Substitutions in an antibody Fv against an Acinetobacter CDI immunity protein

The target is a CDI immunity protein domain-containing protein from Acinetobacter.

Target sequence: MWLENVQNYYFVNGYHDLYHILKETISTNKMNYLNILFHISNGYGITSSEGCGFGLEQDYDHPEEFINIQFFMGDMQSSTMELCNFFETLVKTSECYLDTYPTDKKKIHEYIDKIRQKYT

Starting Fv, numbered sequentially along each chain: VH: QVQLVQSGAEVKKPGASVKVSCKGSGYNFTSGYLHWVRQAPGQRLEWIGEIDPLVGVTKYNQKFKGRVTLTVDISASTAYMELSSLRSEDTAVYYCARHDFEGFSDLALEIWGQGTLVTVSS VL: DVVMTQSPLSLPVTPGEPASISCRSSQSVVAFNGINLLNWYLQKPGQSPQLLIYGASNRASGVPDRFSGSGSGTDFTLKISRVEAEDVGVYYCMQSLKFPLTFGQGTKVEIK

Every structure and binding effect described here is a computed prediction, not a measurement.

1. Heavy-chain Tyr33Trp produces far weaker predicted binding. The starting tyrosine, in CDR-H1, lies against target Lys105, whereas the tryptophan candidate cannot be placed reliably on the target. An aromatic ring suits the long side chain of lysine, but the larger indole may not fit here.

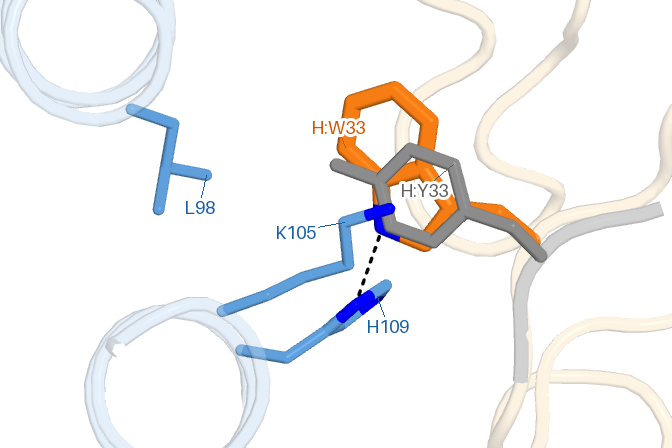
Heavy-chain Tyr33Trp, with the old side chain in gray, the new one in orange, and target Leu98, Lys105 and His109 in blue. Throughout, dashed lines are the polar contacts of just the one model drawn; the text follows the consensus of the predictions, so the two can differ.

2. The candidate with heavy-chain Tyr33Phe and Leu54Met is predicted to perform far worse than the starting design. Phenylalanine keeps the ring that meets target Lys105 but drops the hydroxyl. In CDR-H2, flexible methionine replaces a branched leucine resting on target Asp113 and Arg116. No dependable complex emerges, and the two effects cannot be separated.

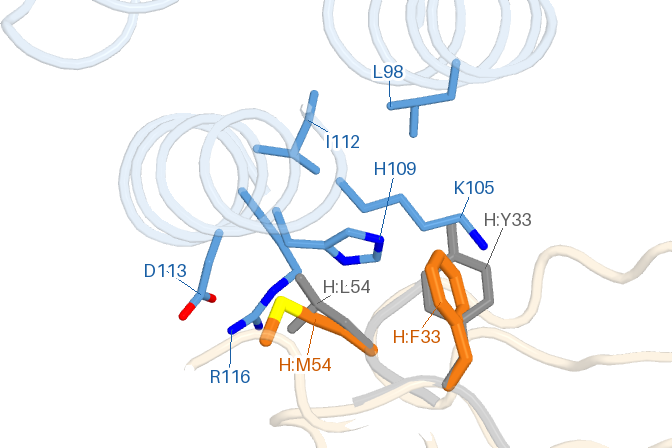
Heavy-chain Tyr33Phe and Leu54Met, overlaid on the earlier pose, with target Lys105, Asp113 and Arg116.

3. In this binder, heavy-chain Tyr33His sharply reduces predicted binding. Histidine offers target Lys105 a smaller, more polar ring, and the bound arrangement is again uncertain. Since larger and smaller rings both fare badly, the position probably depends on tyrosine's size and perhaps its hydroxyl.

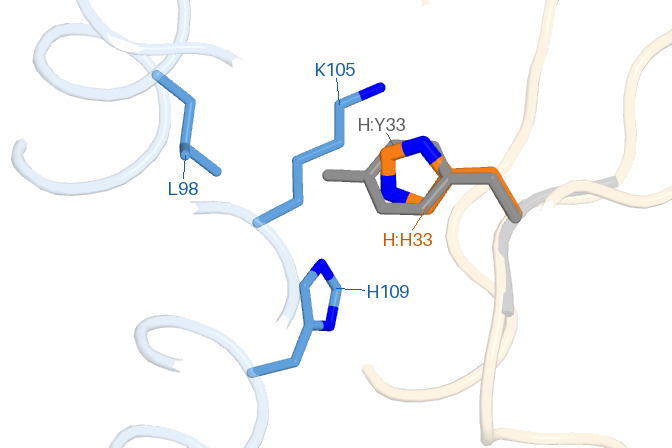
Heavy-chain Tyr33His, overlaid on the earlier pose, with target Leu98, Lys105 and His109.

4. Heavy-chain Leu54His is likely a large setback for modelled binding. Leucine lies against target Asp113 and Arg116, charged residues that also offer carbon atoms to pack against. A flat, polar ring may match that surface poorly, although there is no trustworthy structure to check.

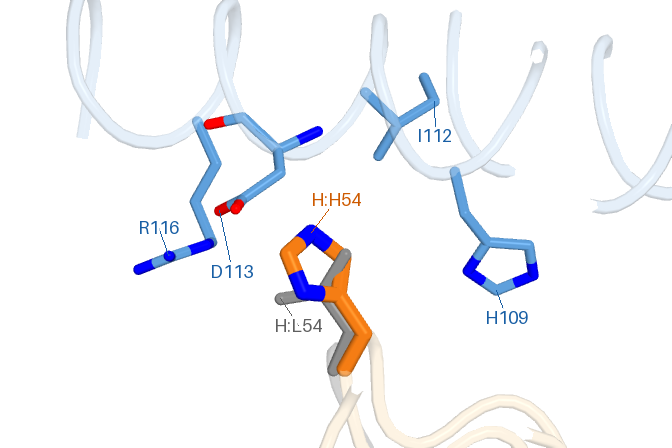
Heavy-chain Leu54His, overlaid on the earlier pose, with target His109, Ile112, Asp113 and Arg116.

5. Carrying heavy-chain Asp52Thr, the Fv is expected to be a far weaker binder than the starting design. The CDR-H2 aspartate hydrogen-bonds to target His109, while the threonine candidate finds no convincing position on the target. Either the lost carboxylate or the added branching near the backbone could be responsible.

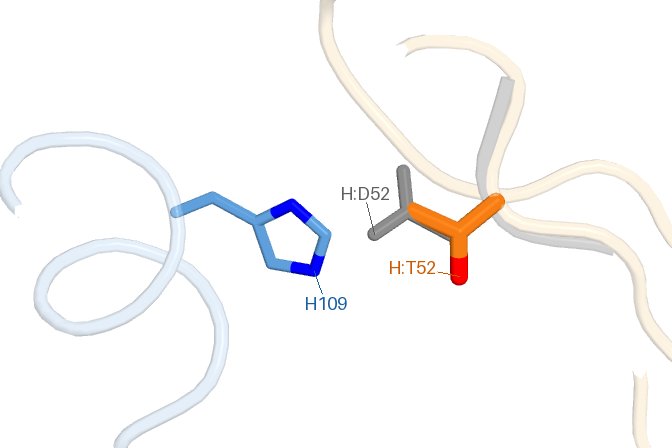
Heavy-chain Asp52Thr, overlaid on the earlier pose, with target His109.

6. What heavy-chain Leu107Arg and light-chain Leu37Arg produce together is much weaker predicted binding. The first leucine contacts target Pro102 and Lys105, and the second contacts target Thr103. The new contacts cannot be assigned, but positive charge near a lysine is plausibly unfavorable. Neither substitution can be blamed alone, and the starting Fv remains the best design so far.

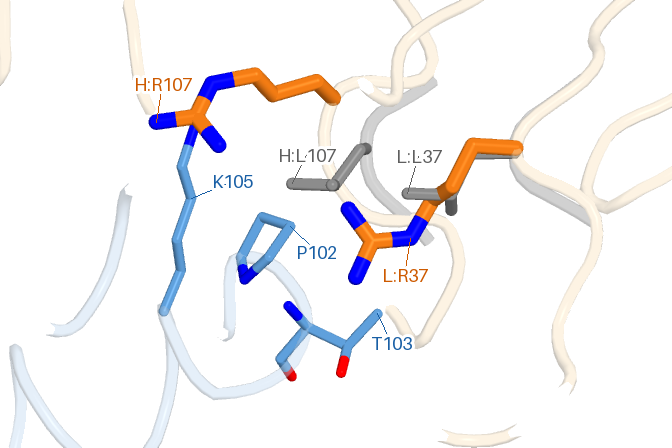
Heavy-chain Leu107Arg and light-chain Leu37Arg, overlaid on the earlier pose, with target Pro102, Thr103 and Lys105.

7. The candidate with heavy-chain His99Glu and light-chain Phe32Asn is predicted to perform far better than the best design so far. In CDR-H3, the histidine has no lasting target contact, whereas glutamate lies against target Lys105 and forms a salt bridge with it. In CDR-L1, asparagine preserves phenylalanine's contact with target Tyr101 and adds a hydrogen bond to the backbone of target Thr100. Elsewhere, heavy-chain Phe101 gains a backbone hydrogen bond to target Lys106, and light-chain Ile35 meets target Thr103. Either new polar pairing could contribute, and both substitutions are carried forward.

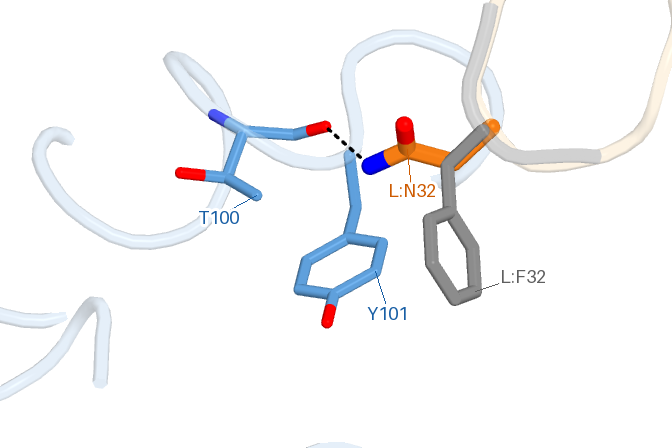
Light-chain Phe32Asn with target Thr100 and Tyr101.

8. In this binder, heavy-chain Leu54Thr greatly reduces predicted binding. Leucine now contacts target His109, Ile112, Asp113 and Arg116. Threonine hydrogen-bonds to target His109 but retains packing only with the aspartate and arginine. The new bond apparently does not repay the lost nonpolar contact, so leucine stays.

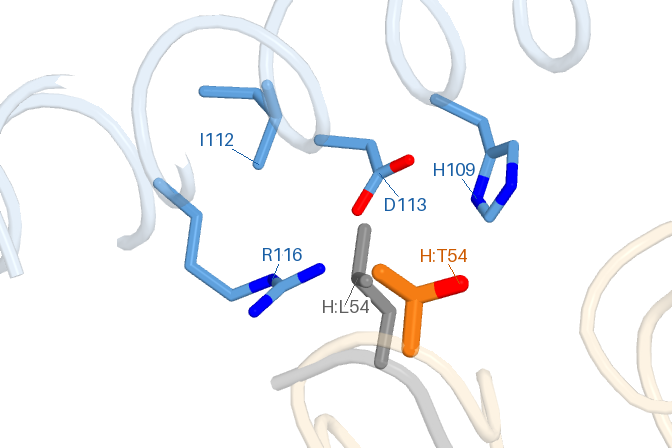
Heavy-chain Leu54Thr with target His109, Ile112, Asp113 and Arg116.

9. Heavy-chain Ser31Tyr with heavy-chain Asp52Asn is a predicted improvement. Serine only grazes target His109, while tyrosine lies against target His109 and Asp113 and hydrogen-bonds to the latter. Asparagine gives up aspartate's hydrogen bond to target His109, and light-chain Ile35 loses contact with target Thr103. The ring may outweigh these losses, but neither substitution is tested alone. The hydrogen bond from heavy-chain position 52 seems dispensable in this setting, so shape may explain the earlier threonine result. Both substitutions are kept.

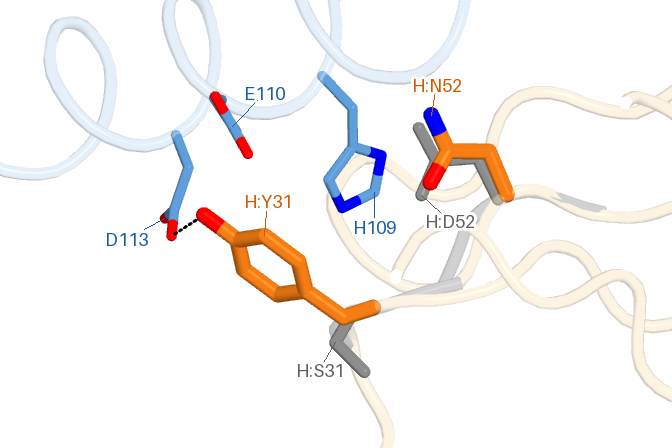
Heavy-chain Ser31Tyr and Asp52Asn with target His109, Glu110 and Asp113.

10. Carrying heavy-chain Val55Met, the Fv is expected to bind far more weakly than the best design so far. Valine sits against the nonpolar helical residues Phe87 and Val91 of the target. Methionine keeps target Val91 but trades Phe87 for Ile112. Meanwhile, heavy-chain Leu54 loses target Ile112, and heavy-chain Tyr31 loses its hydrogen bond to target Asp113. The longer side chain seems to crowd its neighbors, and valine stays.

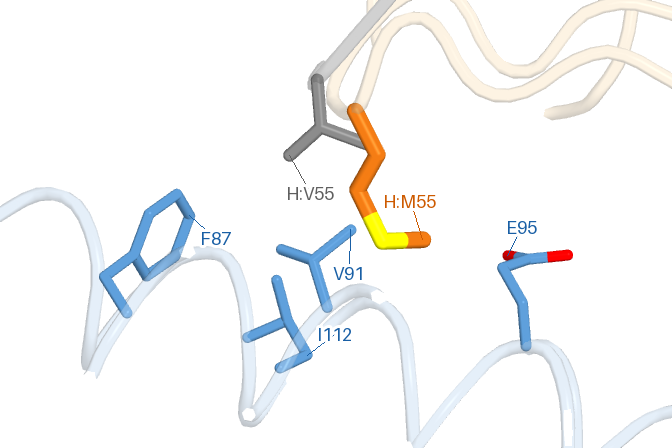
Heavy-chain Val55Met with target Phe87, Val91, Glu95 and Ile112.

11. Heavy-chain Lys59Tyr produces weaker computed binding. Lysine forms a salt bridge with target Asp99, whereas tyrosine makes no persistent contact. Heavy-chain Tyr31 also moves its hydrogen bond from target Asp113 to Glu110. Losing the charge pair is the simplest explanation, and lysine is retained.

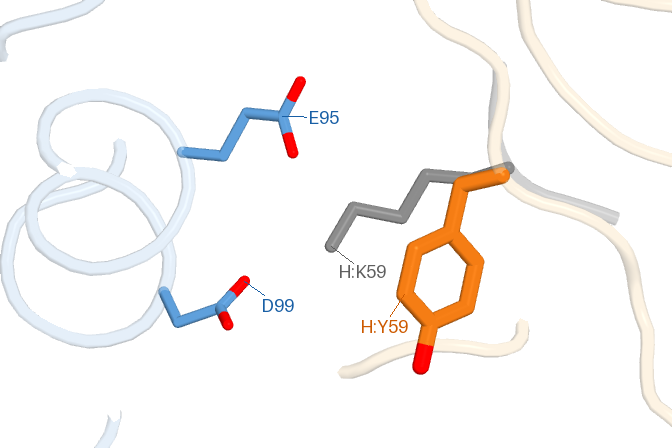
Heavy-chain Lys59Tyr with target Glu95 and Asp99.

12. The candidate with heavy-chain Leu54Tyr and light-chain Asn32Trp is predicted to perform far worse than the best design so far. Bulky rings replace both the leucine beside target Ile112 and the asparagine bonded to the backbone of target Thr100. Crowding is plausible at either site, but the complex is too uncertain to show it. Neither substitution is kept.

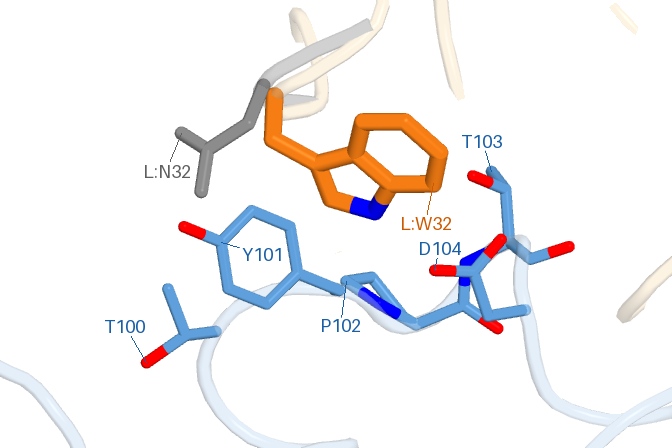
Light-chain Asn32Trp, overlaid on the earlier pose, with target residues Thr100 through Asp104.

13. In this binder, heavy-chain Phe104Asp boosts predicted binding. The CDR-H3 phenylalanine has no consistent target contact, and aspartate only brushes target Lys106. So slight a contact does not explain the gain, though longer-range attraction to the lysine might. The substitution is carried forward.

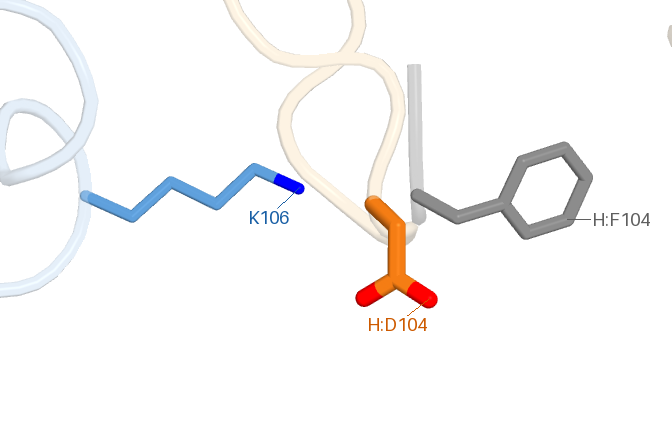
Heavy-chain Phe104Asp with target Lys106.

14. Light-chain Leu101Trp is likely an improvement in modelled binding. The CDR-L3 leucine does not reliably reach the target, and tryptophan just reaches target Lys105. In the heavy chain, Ser105 gains a backbone hydrogen bond to target Lys106, and Leu107 gains contact with target Thr103. The indole may therefore act indirectly, by supporting CDR-H3. It is kept.

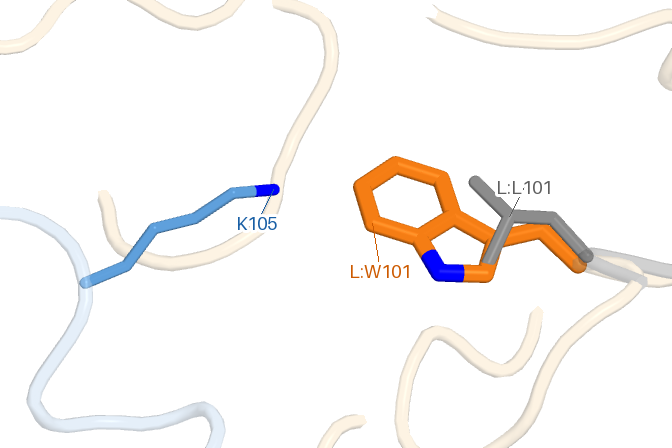
Light-chain Leu101Trp with target Lys105.

The best design overall combines heavy-chain Ser31Tyr, Asp52Asn, His99Glu and Phe104Asp with light-chain Phe32Asn and Leu101Trp. It is predicted to bind far better than the starting Fv, and its interface is modelled with confidence.

Final sequence: VH: QVQLVQSGAEVKKPGASVKVSCKGSGYNFTYGYLHWVRQAPGQRLEWIGEINPLVGVTKYNQKFKGRVTLTVDISASTAYMELSSLRSEDTAVYYCAREDFEGDSDLALEIWGQGTLVTVSS VL: DVVMTQSPLSLPVTPGEPASISCRSSQSVVANNGINLLNWYLQKPGQSPQLLIYGASNRASGVPDRFSGSGSGTDFTLKISRVEAEDVGVYYCMQSLKFPWTFGQGTKVEIK

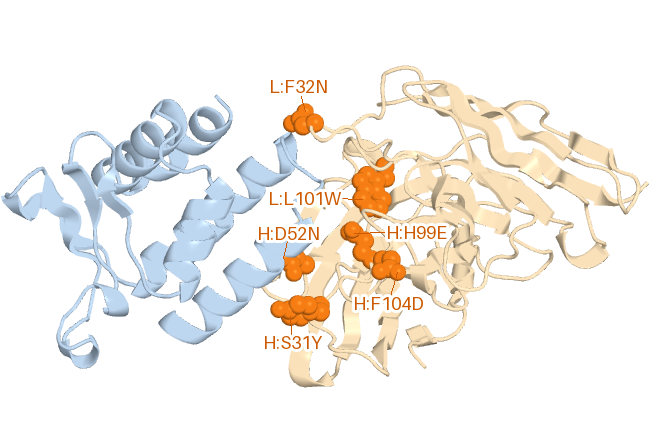
The whole final complex, with the target in pale blue, the binder in pale orange, and side chains that differ from the start as orange spheres.

The predictions favor a binder that surrounds target Lys105 with both negative charge and close packing. Heavy-chain Glu50 and Glu99 supply salt bridges, while heavy-chain Tyr33, Phe101 and Leu107 lie against the lysine. Beside target Lys106, the favored design offers CDR-H3 backbone hydrogen bonds and an aspartate at heavy-chain position 104, with light-chain Trp101 possibly bracing the loop.

Along the target's helices, the predictions favor branched nonpolar side chains, leucine at heavy-chain position 54 and valine at 55, and a positive heavy-chain Lys59 opposite target Asp99. Heavy-chain Tyr31, introduced together with Asn52, covers target His109 and Asp113. The target loop from Thr100 to Thr103 is met by small hydrogen-bonding side chains, light-chain Asn32 and Asn33, and by nonpolar light-chain Leu37.

The predictions disfavor other rings at heavy-chain position 33, polar replacements at 54, a longer side chain at 55 and loss of the charge at 59. They also argue against paired arginines at heavy-chain 107 and light-chain 37, and paired bulky rings at heavy-chain 54 and light-chain 32.